Shaping a nanobody against a PqqD family protein

The target is a PqqD family protein from Erythrobacteraceae, possibly a single domain of it, and the binder is a nanobody. Every structure and binding outcome described here is computed, not measured.

Target sequence: MSEVISSRTVPLPAKDVLSTEVSGAAVLMSMDSGKFIELNETGRDIWKLTDGSTSVSQIVDTLQEQYDVAHDHCLAEVVALYRKLHEEGLVEISS

Starting nanobody: QVQLQESGGGLVQPGGSLRLSCAASGSSEIILIMGWYRQAPGKQRELVAAILYDGNAGYADSVKGRFTISRDNAKNTVYLQMNSLKPEDTAVYYCTASIDLYGDSYWGQGTQVTVSS

A model of the two together, with the target as the first chain:
């Protein structure tokens, strides 16, 4: 079953994830799965806020300070990103 | 078309060391990820170590503390220093390279490492 990701979720980087920045993007790789993904500038900014102590709600607030975006749209995009990162083994979502 | 050439495999006693090398040719672009997989007879291929263009590296739990991956970006060459080798490390070792995340990954032909008395 998929984890429920909400505004209260506090995402944590998974163990043994490699990351680097290239040309304003982020590249993430899981040593556990061998999978890797490229994130655009917005995804990189979200990844930088992923620290196990910052909630999705707080991430959305920070992004709205930087980008001209509606709250519900931003929340949906952040949730969608974390769902994808979780499916790829790059973040931990815990209760 | 990127071609990968491994070298450095061979026969070694338990506790010994080997250094694998893999040179990439035919690329004018940055090779974002280089790495090593291995496959022993009857087993699935497994990721051993990977290194990103900036030198950030990771390892499988089974080799942490014994193996070190490094790269020379000027030569497009990746290395695997293998110390304290065990019979369980016996496998064909494959070099890999990825230029981007949406294109092809490139693979070498493999080099045999045999750890045996």
């Amino acid at each position: 079953m998929s984890e429920v990701i909400s505004s209260r979720t506090v995402p944590l980087p998974a163990k043994d994830v490699l990351s680097t920045e290239v040309s304003g993007a982020a590249v993430l790789m899981s040593m556990d799965s061998g999978k890797f993904i490229e994130l655009n500038e917005t995804g990189r900014d979200i990844w930088k806020l992923t620290d196990g102590s910052t909630s999705v709600s707080q991430i959305v607030d920070t992004l709205q300070e930087q980008y001209d975006v509606a709250h519900d749209h931003c929340l949906a995009e952040v949730v969608a990103l974390y769902r994808k990162l979780h499916e790829e083994g790059l973040v931990e979502i815990s209760s | 078309q990127v071609q990968l050439q491994e070298s450095g495999g061979g026969l070694v006693q338990p506790g010994g060391s080997l250094r694998l090398s893999c040179a990439a040719s035919g690329s004018s672009e940055i090779i974002l990820i280089m790495g090593w997989y291995r496959q022993a007879p009857g087993k699935q291929r497994e990721l051993v170590a990977a290194i990103l263009y900036d030198g950030n590296a990771g390892y499988a739990d089974s080799v942490k503390g014994r193996f070190t991956i490094s790269r020379d970006n000027a030569k497009n060459t990746v290395y695997l220093q293998m110390n304290s080798l065990k019979p369980e490390d016996t496998a064909v070792y494959y070099c890999t390279a990825s230029i981007d995340l949406y294109g092809d990954s490139y693979w070498g032909q493999g080099t045999q490492v045999t750890v045996s008395s």

Numbering runs sequentially along each chain, without an antibody scheme. The nanobody sits on a site made mostly of strands. Its CDR1 loop lays Leu32 on target Val27, and Ile33 on target Met29 and Phe36. In CDR2, Ala50 meets target Met29 and Met31, Leu52 covers target Leu18, Ser19 and Thr20, and Asp54 hydrogen-bonds to that threonine. CDR3 reaches target Phe36 and Glu38. From the framework, Lys64 forms a salt bridge with target Asp16, while Asp61 lies near the same negative charge. This is the first working design, and all swaps are in the nanobody.

Mutant 1. Edited by Asn56→Thr + Leu101→Gly, the binder is predicted to bind more strongly. In CDR2, Asn56 hydrogen-bonds to the backbone of target Ser19, whereas threonine rests against target Leu18. In CDR3, glycine gives up leucine's packing on target Val27, Phe36, Ile37 and Glu38 but makes a backbone hydrogen bond to Glu38. Binder Ile30 and Ile33 also gain contact with target Val22 and Val27, respectively, so shedding bulk may let the loops settle closer. Both swaps enter the working design.

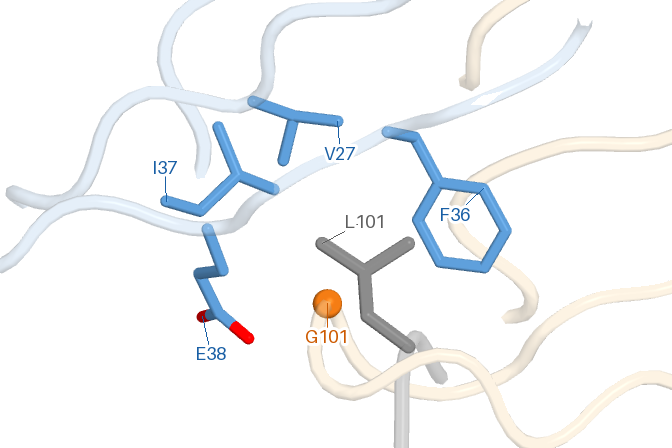
Leu101→Gly beside target Val27, Phe36, Ile37 and Glu38, with the old side chain gray, the new one orange and target residues blue. In every panel, a dashed line is a polar contact in that particular model; only those that persist from model to model count as bonds in the text.

Mutant 2. With Leu52→Ile + Gly58→Leu + Gly101→Arg applied, predicted binding is greatly reduced. No reliable pose emerges, so only the old contacts can guide us. Isoleucine reshapes the side chain covering target Leu18 to Thr20, while leucine and arginine add bulk where glycines approach target Met31 and Glu38. Any of these could spoil the fit, and none is kept.

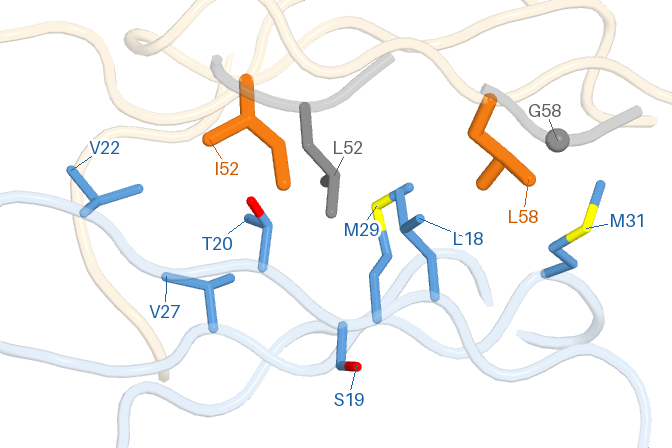
Leu52→Ile + Gly58→Leu near target Leu18, Ser19, Thr20 and Met31.

Mutant 3. Carrying Leu52→Tyr + Tyr102→Leu + Asp104→Asn, the binder is computed to be severely impaired relative to the working design. Its placement is again uncertain. The two CDR3 residues have little or no target contact beforehand, so suspicion falls on the large tyrosine ring replacing Leu52 against the target strand.

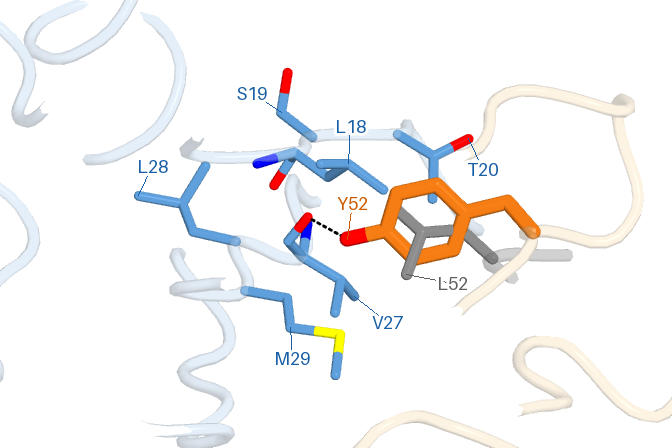
Leu52→Tyr beside target Leu18, Ser19 and Thr20.

Mutant 4. Carrying Leu52→Thr + Ser98→Thr, the binder is expected to attach far less firmly. Thr52 still reaches target Leu18 and Thr20 but misses Ser19, and Thr98 meets target Phe36 as serine does. Although binder Tyr102 gains target Glu38, CDR1 loses its hold on target Val22 and part of its contact with Val27 and Phe36. A shorter, more polar residue at 52 may seat the whole binder less well.

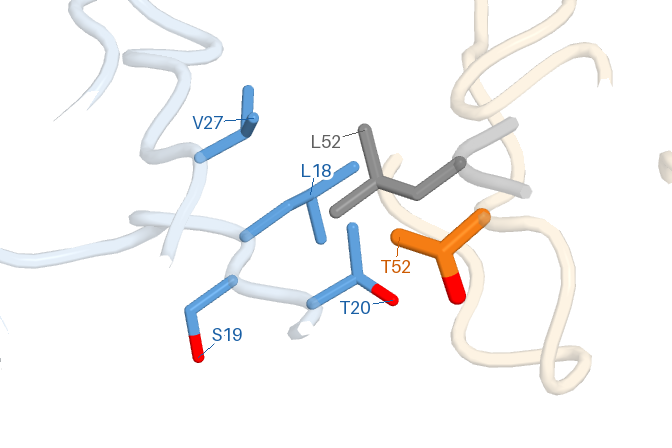
Leu52→Thr beside target Leu18, Ser19, Thr20 and Val27.

Mutant 5. If the binder is edited by Ser98→Ala + Asp100→Ser + Asp104→Glu, it is predicted to bind more strongly. Ala98 offers the ring of target Phe36 a nonpolar methyl group. Asp100 only skims target Phe36 and Glu38, whereas neutral Ser100 hydrogen-bonds to Glu38, plausibly a better partner for an acid than another acid is. Residue 104 stays peripheral. Elsewhere, binder Leu32 gains target Glu38, and binder Asp61 no longer sits close to target Asp16. All three swaps join the working design.

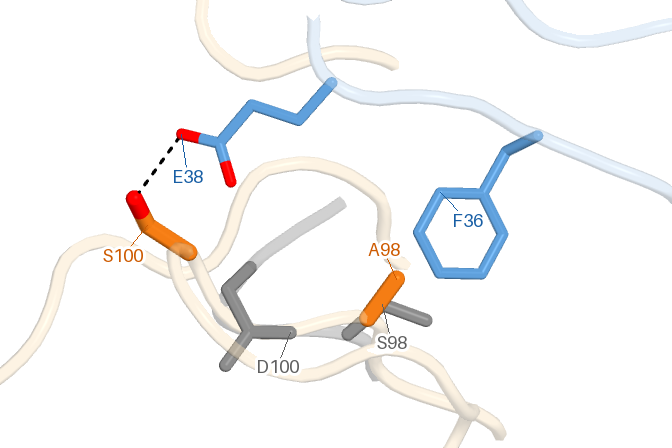
Ser98→Ala + Asp100→Ser with target Phe36 and Glu38.

Mutant 6. With Ile33→Phe + Tyr53→His + Ser100→Trp applied, modelled binding is sharply reduced. Phe33 keeps target Met29 and Phe36 but loses Val27, and His53 lacks tyrosine's contact with target Val22. Trp100 spreads over target Val22, Ala25 and Glu38 at the cost of serine's hydrogen bond, and binder Asp61 returns toward target Asp16. The added surface apparently cannot repay these losses.

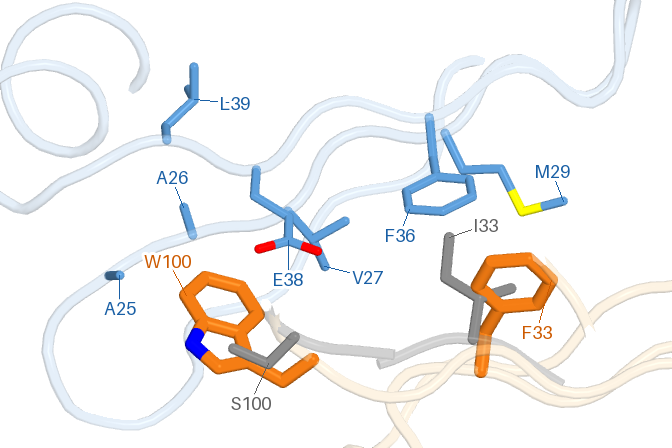
Ile33→Phe + Ser100→Trp among target Ala25, Val27, Met29, Phe36 and Glu38.

Mutant 7. Carrying Ala98→Leu + Tyr102→Pro, the binder is predicted to be impaired. Leucine meets target Phe36 just as alanine does, and proline loses only a glancing contact with that ring. The contacts do not explain the drop, though crowding at 98 or a stiffened CDR3 backbone might.

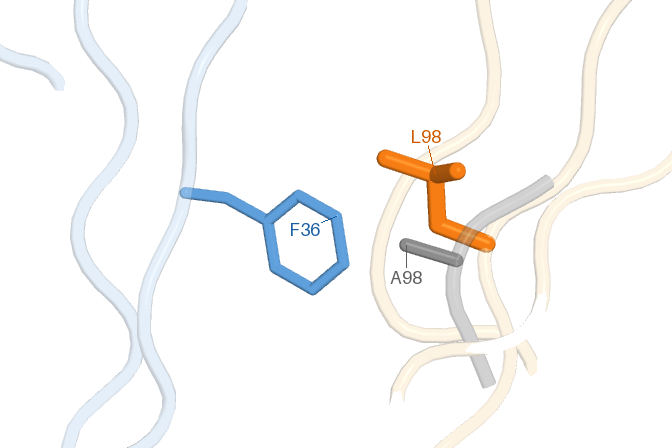
Ala98→Leu next to target Phe36.

Mutant 8. Carrying Ala50→Gly + Ser105→Thr, the binder is expected to attach about as firmly as the working design. Glycine gives up alanine's contact with target Met29 and only brushes Leu18 and Met31, while residue 105 remains at the edge of target Phe36. The methyl group at 50 seems dispensable, but with no gain the swaps are not kept.

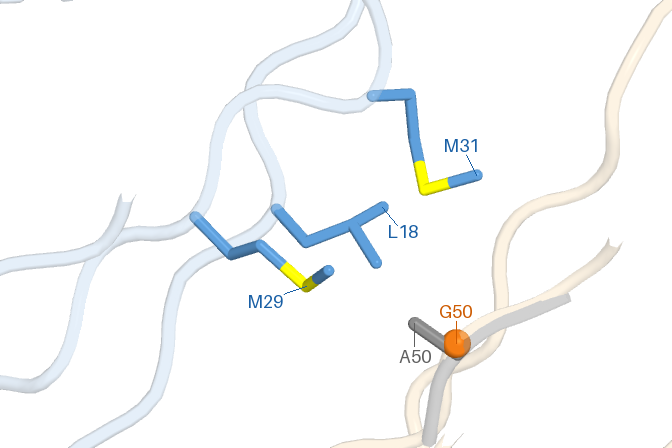
Ala50→Gly near target Leu18, Met29 and Met31.

Mutant 9. Edited by Ala50→Leu + Gly101→Arg + Glu104→Tyr, the binder is predicted to bind far less strongly. No trustworthy pose is found. Leucine may overfill the space beside target Met29. Arg101, shared with mutant 2, is also suspect: being opposite in charge to target Glu38 helps little if the side chain cannot fit.

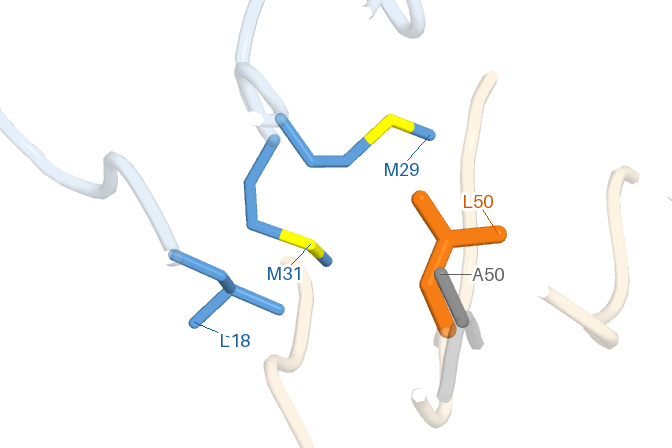
Ala50→Leu near target Leu18, Met29 and Met31.

Mutant 10. With Ala50→Asp + Thr56→Val + Ser105→Asp applied, computed binding is greatly reduced. Val56 preserves the contact with target Leu18, and Asp105 merely grazes target Gly34 and Phe36. Asp50 now presses a charge against target Met29, which binder Leu47 stops touching. Burying a carboxylate against a nonpolar side chain is costly, making this the likeliest cause.

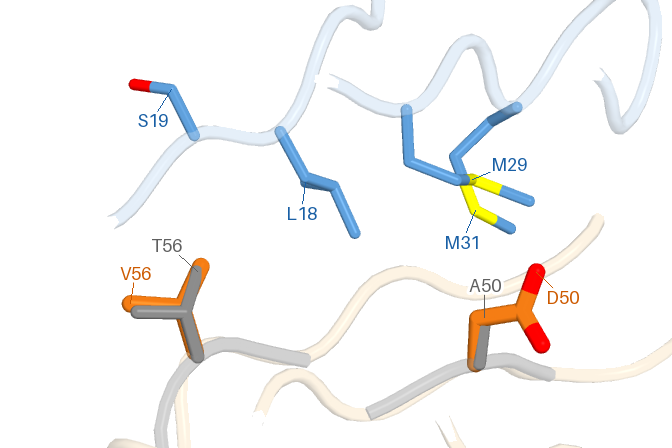
Ala50→Asp + Thr56→Val with target Leu18, Ser19, Met29 and Met31.

Mutant 11. Carrying Tyr53→His + Glu104→Trp + Ser105→Val, the binder is impaired in predicted binding. His53 retains target Val22 this time, and Val105 has no lasting contact. Unlike the peripheral glutamate, Trp104 lies against target Met29 and Phe36 and hydrogen-bonds to the backbone of Gly34. However, binder Ser100 loses its bond to target Glu38, binder Ile30 leaves target Val22, and binder Asp61 nears target Asp16. An attractive local gain seems to come with a poorer overall seat.

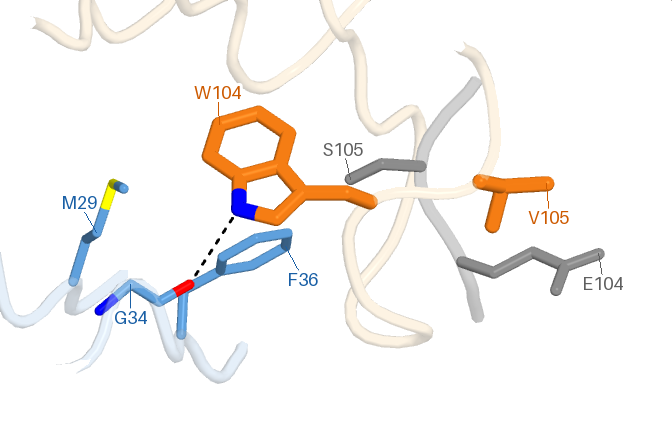
Glu104→Trp + Ser105→Val with target Met29, Gly34 and Phe36, the old binder laid onto the new pose.

Mutant 12. Carrying Ile33→Tyr + Leu52→Gln, the binder is expected to attach much less firmly. The prediction settles on no dependable pose. Both swaps put polar groups into nonpolar anchors, one over target Val27, Met29 and Phe36, the other over target Leu18 to Thr20, and either could be responsible.

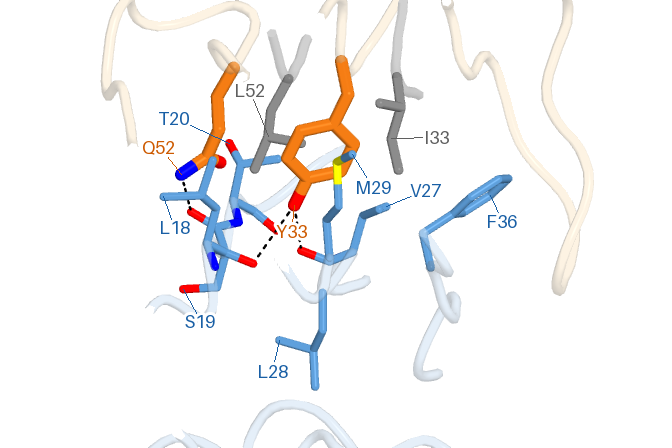
Ile33→Tyr + Leu52→Gln facing target Leu18, Thr20, Val27, Met29 and Phe36.

Mutant 13. If the binder is edited by Glu29→Arg + Asp54→Gly + Ser105→Ala, it is predicted to bind about as strongly. Binder residue 29 makes no stable contact with either charge, and 105 stays marginal. Gly54 forfeits the hydrogen bond to target Thr20, which suggests that this bond is worth little, perhaps because water can replace it. The working design stays as it is.

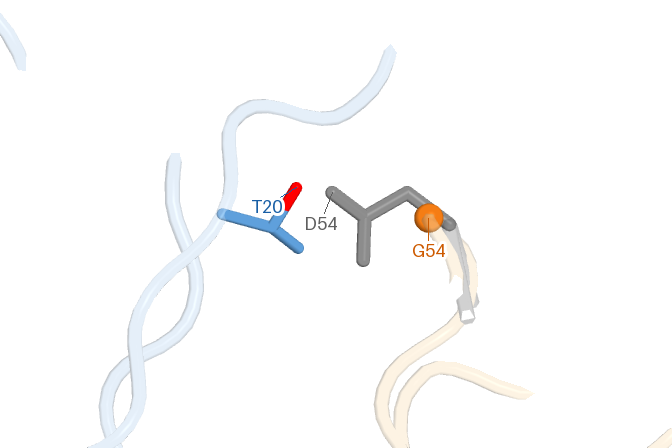
Asp54→Gly beside target Thr20.

Mutant 14. With Ile33→Phe + Tyr53→Phe + Ser100→Asp applied, modelled binding falls steeply. Phe33 again misses target Val27, Phe53 leaves target Val22, and the restored Asp100 makes no hydrogen bond to target Glu38. Binder Ile30, Leu32 and Leu47 lose contacts too, and binder Asp61 approaches target Asp16. The loosening is widespread and cannot be pinned on one swap.

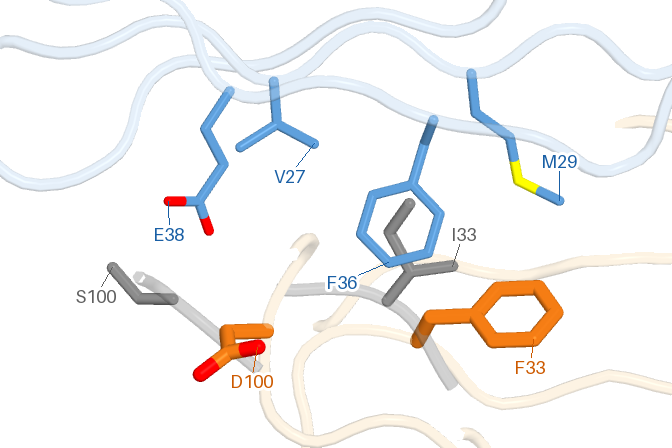
Ile33→Phe + Ser100→Asp with target Val27, Met29, Phe36 and Glu38.

Mutant 15. Carrying Ile33→Glu + Gly101→Asp + Tyr102→Thr, the binder is computed to be impaired. Glu33 holds only target Met29, losing Val27 and Phe36, and Thr102 is out of contact. Asp101 keeps the backbone bond to target Glu38 and adds packing and hydrogen bonding along that strand, but brings like charges together, while binder Ser100 loses its own bond there. Repulsion and lost nonpolar contact probably outweigh the gains.

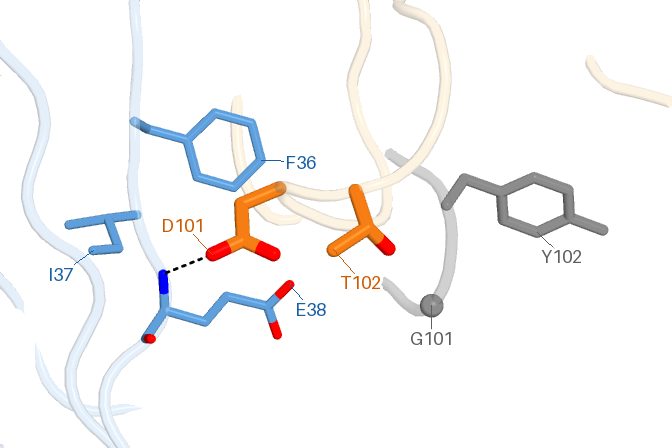
Gly101→Asp + Tyr102→Thr with target Phe36, Ile37 and Glu38, the old binder laid onto the new pose.

Mutant 16. Carrying Tyr102→Glu + Gly103→Ser + Ser105→Ala, the binder is expected to attach more firmly. All three CDR3 positions only skim target Phe36, before and after, so the contacts offer no explanation. An effect on the loop's shape is possible. The three swaps pass into the working design.

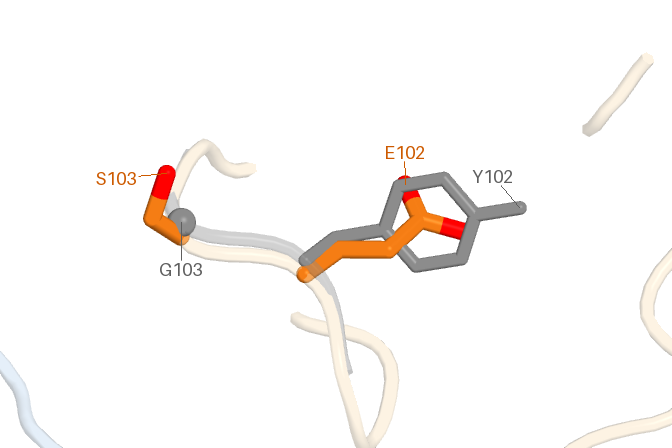
Tyr102→Glu + Gly103→Ser, with no target residue close enough to be drawn.

Mutant 17. Edited by Ile30→Val + Leu32→Phe + Ile33→Val, the binder is predicted to bind less strongly. Val30 no longer reaches target Val22, Phe32 trades target Val22 for Phe36, and Val33 retains only target Met29. All remain hydrophobic, so CDR1 seems to need reach and shape as well as nonpolar chemistry.

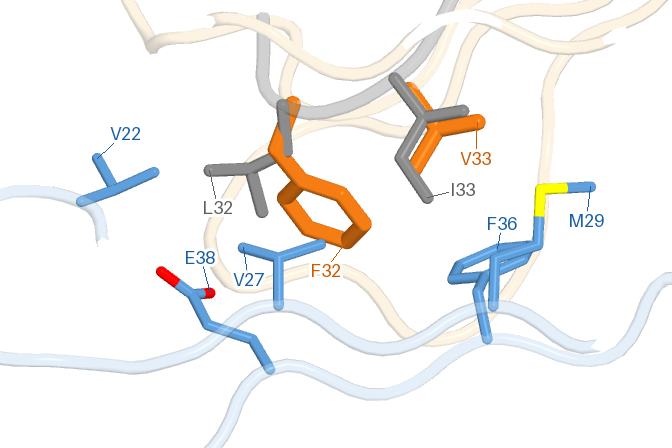
Leu32→Phe + Ile33→Val over target Val22, Val27, Met29, Phe36 and Glu38.

The best design overall is mutant 16, which combines its own swaps with those of mutants 1 and 5. Its interface is confidently modelled, and its predicted binding is far better than that of the start.

Final nanobody: QVQLQESGGGLVQPGGSLRLSCAASGSSEIILIMGWYRQAPGKQRELVAAILYDGTAGYADSVKGRFTISRDNAKNTVYLQMNSLKPEDTAVYYCTAAISGESEAYWGQGTQVTVSS

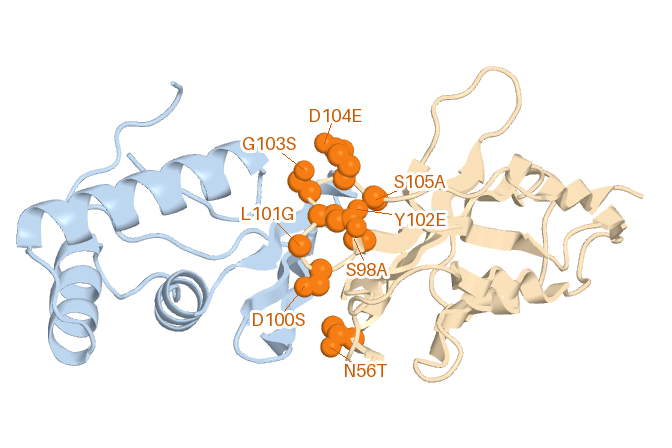
The whole final complex, with the target pale blue, the binder pale orange and side chains that differ from the start as orange spheres.

The predictions favor a binder that covers target Leu18, Val22, Val27, Met29 and Phe36 with well-fitted nonpolar side chains. Binder Ile30, Leu32, Ile33 and Leu52 supply much of this, supported by Leu47, Tyr53 and Thr56. Every mutant replacing Ile33 or Leu52 fares worse, although always alongside other swaps. Small, uncharged residues are favored at binder positions 50 and 98, facing target Met29 and Phe36. Target Glu38 appears best served by hydrogen bonds from binder Ser100 and the backbone of Gly101. Binder positions 29, 54 and 105 look more forgiving, and the favored Glu102 and Ser103 have no evident role in contact. The predictions argue against aromatic rings at 33, bulk or charge at 50, 100 and 101, and new contacts that come at the expense of the established ones.